# Mutations in a minibinder against a bacterial DUF2958 domain-containing protein

Target sequence: MQLLTKEIEKKLPKLHSQEEVSNPKIIVKFFHPLSSWTWFVVEGGIDPDGDWLFFGLVDGFEKELGYFSLKELKEIRVRGIGIERDKFFGYDHRLEEFN

Starting binder sequence: QSAPLTMRELKRRLVALEIDDEEEFKAALEEIIEAAREAGRGEKFRGVDAEEFPWFARLLFNQVQREIRRLREAAQ

All structures were generated by modelling, and all effects on binding were predicted from them rather than measured.

## R66H

In the model, R66H appeared to leave the binder far worse at binding the target. Arg66, on binder helix 3, had lain against target Leu53 and formed a salt bridge with target Glu72. The mutant could not be placed reliably on the target. Histidine, shorter and mostly uncharged, probably could not sustain that bridge.

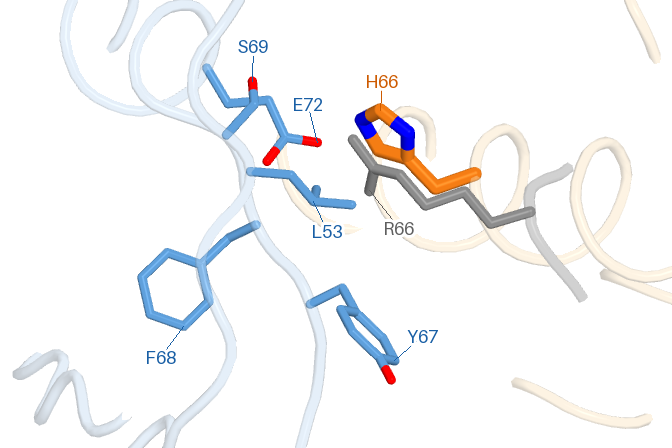
R66H near target Leu53, Tyr67 and Glu72, with the old side chain in gray, the new one in orange and target residues in blue. Only one of the repeated predictions is pictured each time, with dashes for its possible hydrogen bonds; a bond that most other predictions lack is treated as absent in the text.

## L59I

L59I shifted predicted binding unfavorably. This helix 3 side chain exchanged its contact with target Glu72 for one with target Ile76. Although the new partner was hydrophobic, branching closer to the backbone may have fitted the site less well.

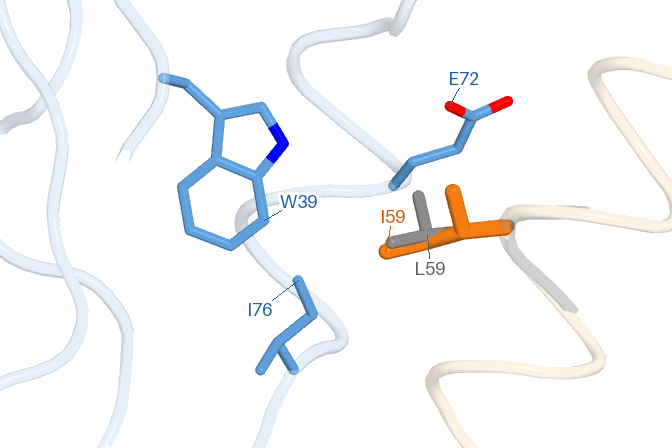
L59I with target Trp39, Glu72 and Ile76.

## V48N

The V48N mutant was expected to bind on par with the working design. Asparagine at this binder loop position rested against target Phe61 as valine had, suggesting that the contact tolerated a small polar group.

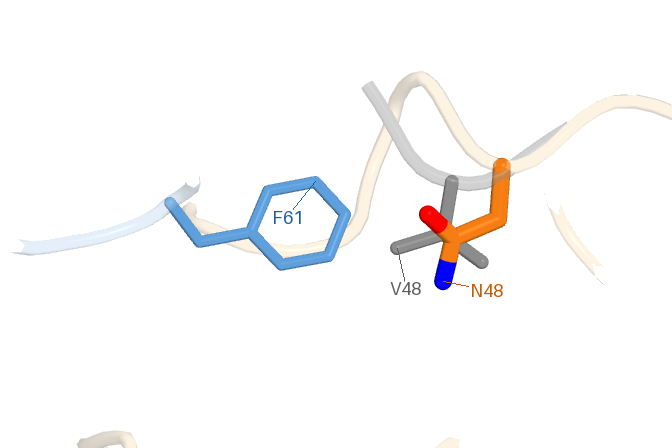
V48N with target Phe61.

## T6H+G47I

The predicted effect of T6H+G47I on binding was unfavorable. Binder loop residues Thr6 and Gly47 had only grazed target Glu62 and Phe61, respectively. His6 lay against Glu62 and hydrogen-bonded to it, while Ile47 met Phe61. These added contacts did not explain the decline, and neither mutation was tested alone.

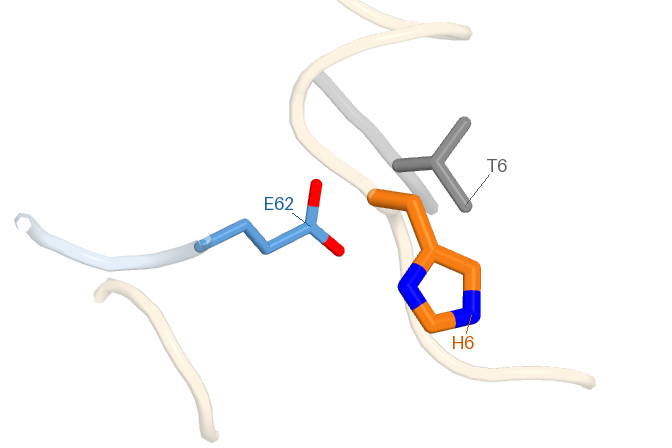
T6H, from the double mutant, with target Glu62.

## G47L

G47L appeared to make the modelled binder no better or worse at binding. Glycine had brushed target Phe61, whereas leucine made no lasting contact with the target, so its added hydrophobic surface apparently went unused.

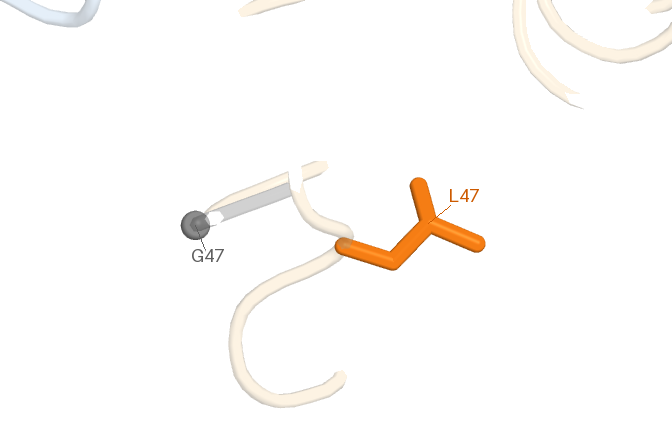
G47L, with the old binder overlaid on the new pose and no target residue near enough to draw.

## Q63N

Placed in the working design, Q63N shifted predicted binding favorably. Gln63, on helix 3, had scarcely touched target Tyr67, but Asn63 hydrogen-bonded to the backbone of that strand residue. Shortening the side chain by one methylene probably positioned its amide better. The mutant became the working design.

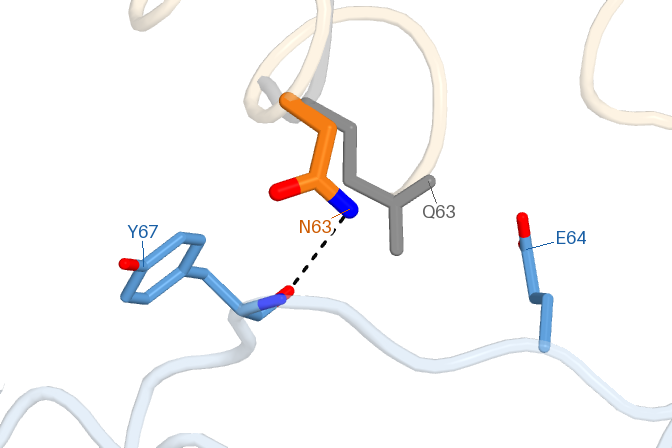
Q63N with target Glu64 and Tyr67.

## K44P+N63Q

The K44P+N63Q mutant was expected to bind more weakly than the working design. Binder loop residue Lys44 had lain against target Glu62 in a salt bridge, whereas uncharged proline only skimmed target Phe61 and Glu62. Restoring Gln63 removed the hydrogen bond to target Tyr67. That reversal of the preceding gain probably contributed, leaving the cost of proline uncertain.

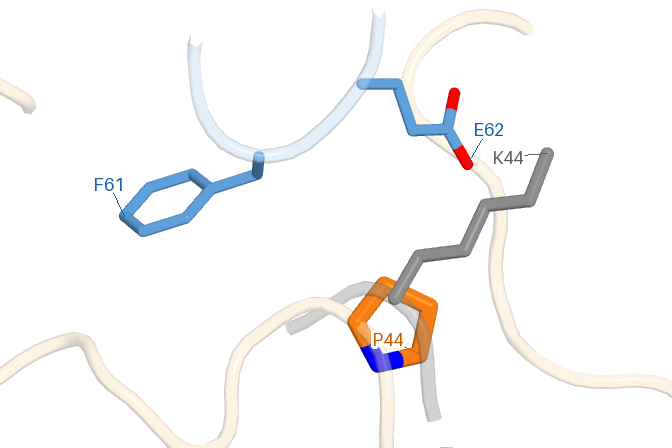
K44P, from the double mutant, with target Phe61 and Glu62.

## E52Y

For E52Y, the computed effect on binding was unfavorable. Glu52, early in helix 3, had rested on target Phe61, while tyrosine contacted target Ser35 instead. Trading an aromatic partner for a small polar one may have offered the bulky ring little benefit.

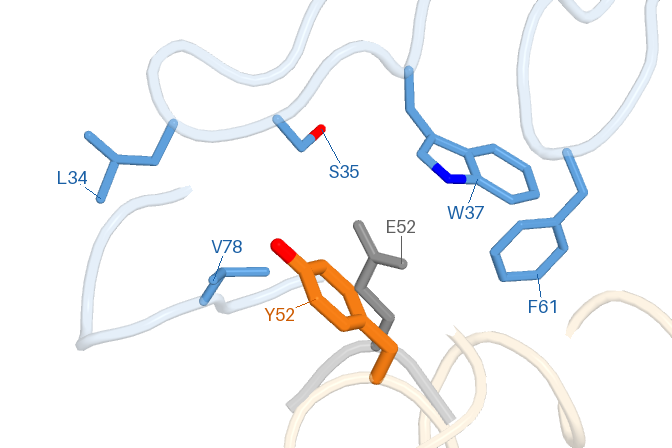
E52Y with target Ser35, Trp37 and Phe61.

## F45W

In the model, F45W seemed neither to help nor to hinder binding. Tryptophan preserved this binder loop's aromatic contact with target Phe61, although binder Met7 and Arg66 stopped packing against target Glu62 and Leu53, respectively. The larger ring was apparently tolerated, but Phe45 was retained.

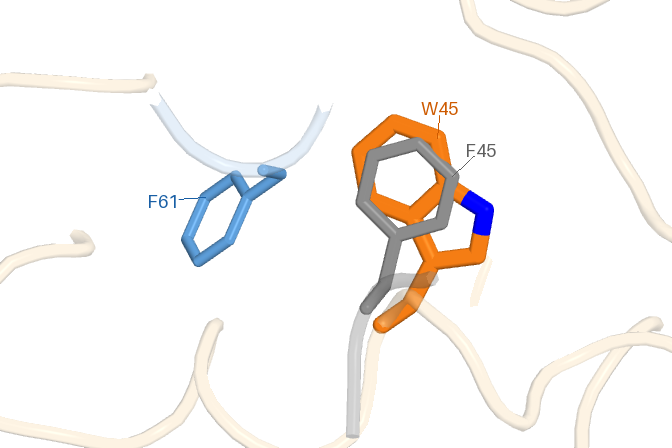
F45W with target Phe61.

## V48L

Introducing V48L moved predicted binding in a favorable direction. Leucine, like valine, lay against target Phe61, and binder Glu51 regained a hydrogen bond to the backbone of target Arg79 seen in the starting design. Because the similarly sized valine and asparagine had been equivalent, greater hydrophobic reach may have mattered. Leu48 joined Asn63 in the working design.

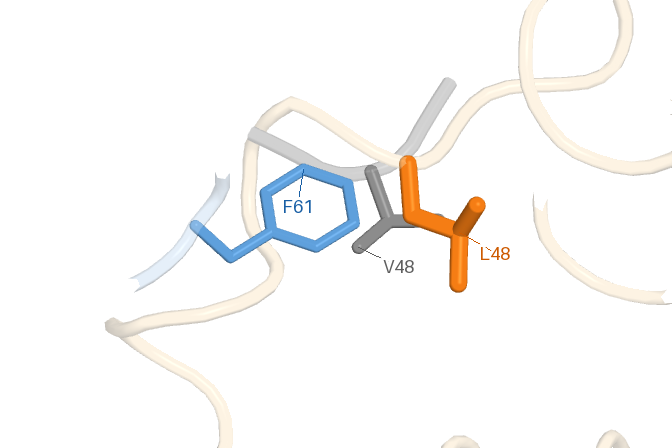
V48L with target Phe61.

## W55M

The W55M mutant was predicted to bind far more weakly than the working design. Met55, on helix 3, kept tryptophan's contacts with target Trp37, Ile76 and Val78. Binder Leu59 gained contacts with target Trp37 and Ile76, and binder Met7 shifted from target Glu64 to Phe61. Binder Lys44 and Glu51 lost their packing against target Glu62 and Val78, respectively. In this background, the slimmer side chain may have filled the hydrophobic patch poorly.

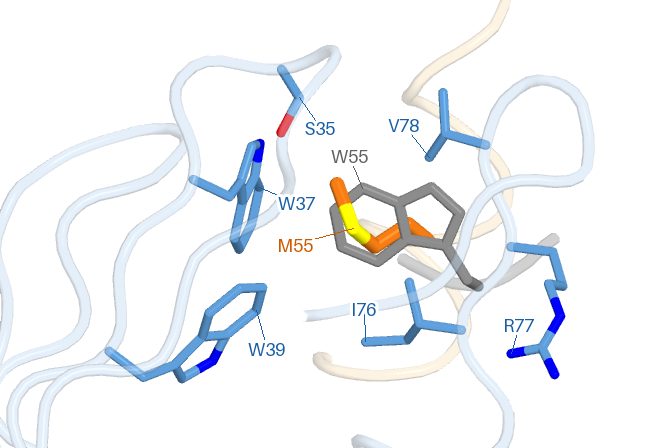
W55M with target Trp37, Trp39, Ile76 and Val78.

## W55I

The predicted effect of W55I on binding was strongly unfavorable. Isoleucine kept the same target partners and added His32 and Trp39. Binder Glu52 and Leu59 gained a hydrogen bond and a packing contact, respectively, with target Trp37. However, binder Met7 again shifted toward target Phe61, losing its backbone hydrogen bond with target Glu62, and binder Glu51 lost its hydrogen bond to target Arg79. Touching more residues apparently did not compensate for the missing ring.

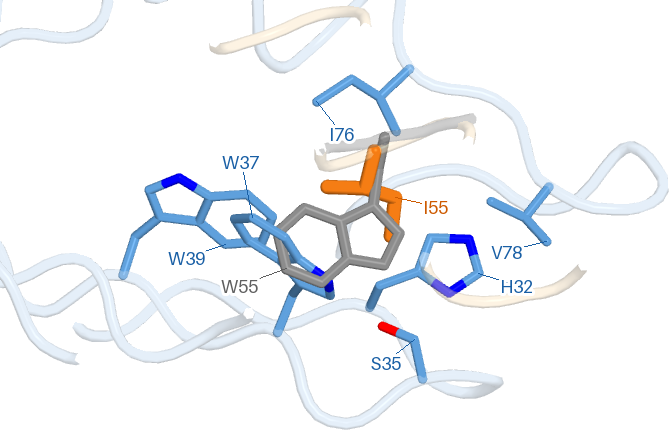
W55I with target His32, Trp37, Trp39, Ile76 and Val78, the old binder overlaid on the new pose.

## N63Y

N63Y appeared to leave the modelled binder much poorer at binding. The binder lost its hydrogen bond to the backbone of target Tyr67, and Tyr63 found no stable partner. Like glutamine, tyrosine was probably too long to reproduce asparagine's geometry.

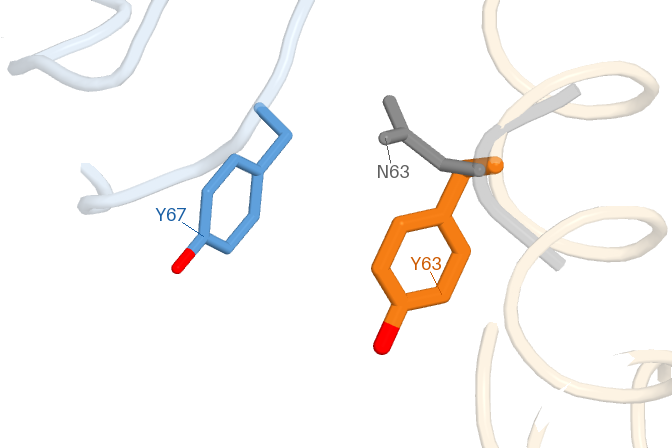
N63Y with target Tyr67.

## F45L

In the working design, F45L shifted predicted binding sharply for the worse. Leucine made only glancing contact with target Phe61, and binder Glu51 lost both its packing on target Val78 and its hydrogen bond to target Arg79. Since tryptophan had been tolerated, this loop position seemed to need a large aromatic side chain.

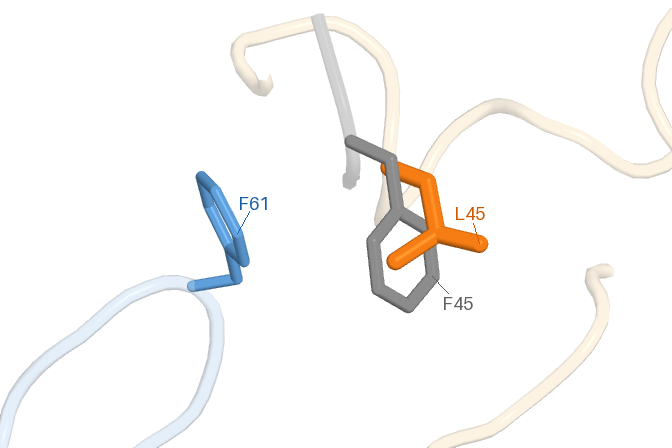
F45L with target Phe61.

## E51S+R66Q

The E51S+R66Q mutant was expected to bind far more weakly than the working design. Binder loop residue Glu51 had contacted target Val78 and held target Arg79 through a salt bridge and a hydrogen bond, while binder Arg66 had paired with target Glu72. With both charges removed, no dependable bound arrangement emerged. The result was consistent with R66H, but the two mutations' contributions could not be separated.

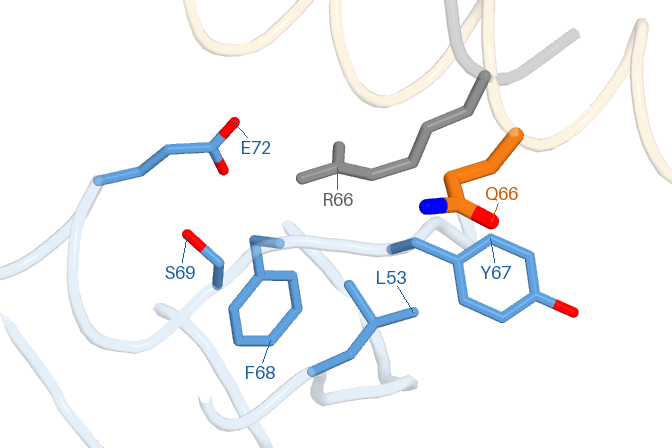
R66Q, from the double mutant, near target Leu53, Tyr67 and Glu72.

## W55M+N62G

For W55M+N62G, the computed effect on binding was favorable. Met55 contacted target Trp39 as well as Trp37, Ile76 and Val78. Gly62, also on helix 3, gave up asparagine's packing and hydrogen bond with target Glu72, but binder Arg58 now lay against that glutamate and formed a salt bridge. Binder Met7 moved from target Glu64 to Phe61 and lost its hydrogen bond with target Glu62, and binder Glu51 left target Val78.

W55M alone had fared far worse in the same working design, so N62G made the difference when Met55 was present. Removing the side chain may have opened room for Arg58 and let the helix settle differently. N62G was not tested with Trp55. Both mutations were carried forward.

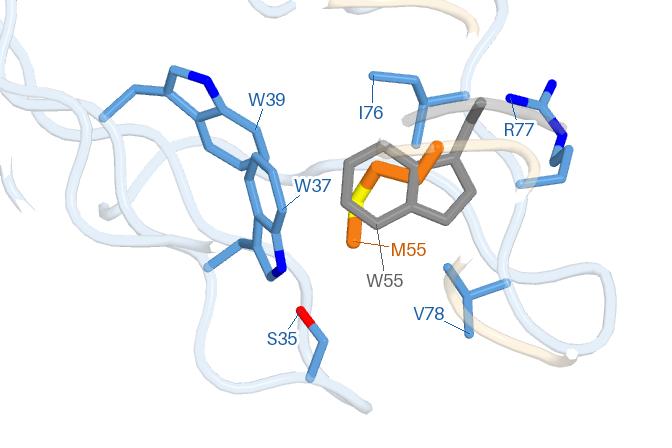
W55M, from the double mutant, with target Trp37, Trp39, Ile76 and Val78.

## K11R

In the model, K11R appeared to leave binding about where it was. Arginine on binder helix 1 formed the same salt bridge with target Glu64 as lysine, suggesting that either positive side chain sufficed. Lys11 was retained.

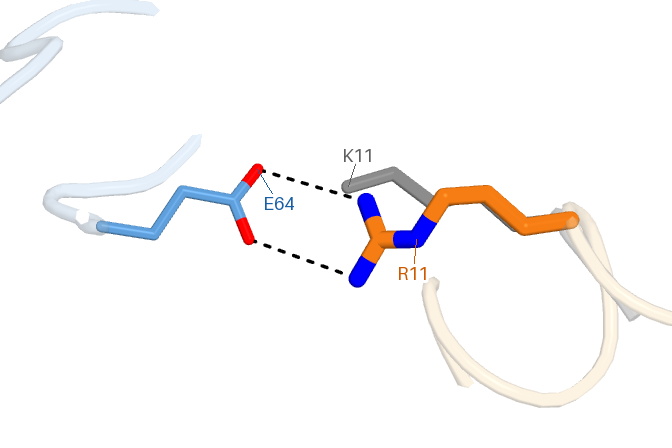
K11R with target Glu64.

## Final design and target preferences

The best design carried V48L+W55M+N62G+Q63N. It was predicted to bind far better than the starting design, and its interface was modelled with confidence.

Final binder sequence: QSAPLTMRELKRRLVALEIDDEEEFKAALEEIIEAAREAGRGEKFRGLDAEEFPMFARLLFGNVQREIRRLREAAQ

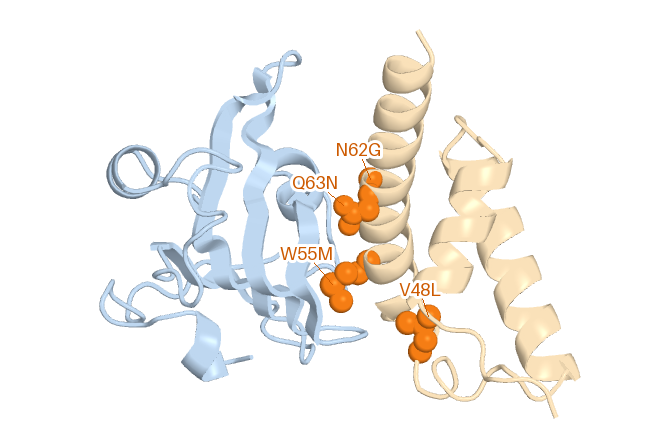
The final complex, with the target in pale blue, the binder in pale orange and side chains differing from the start as orange spheres.

The predictions favored hydrophobic cover over two target regions. Target Phe61 was met by binder Met7, Phe45, Leu48 and Phe56, with an aromatic preferred at position 45 and leucine at 48. The patch formed by target Trp37, Trp39, Ile76 and Val78 was covered by binder Met55, Phe56 and Leu59. Position 55 favored tryptophan alongside Asn62, while methionine succeeded when paired with Gly62.

Among polar contacts, the predictions favored a short amide at binder position 63 for the backbone of target Tyr67, and arginine at 66 for target Glu72. In the final model, binder Arg66 also hydrogen-bonded to that backbone. Further salt bridges joined binder Lys11, Lys44, Glu51 and Arg69 to target Glu64, Glu62, Arg79 and Asp49, respectively, and binder Arg58 to target Glu72 and Glu75, although their individual value was not established.

The predictions argued against removing the charge at binder position 66, lengthening residue 63, or placing leucine at 45, tyrosine at 52 or isoleucine at 55 or 59. Added contacts alone did not ensure better predicted binding, and a mutation that fared poorly alone could still belong to a favorable pair.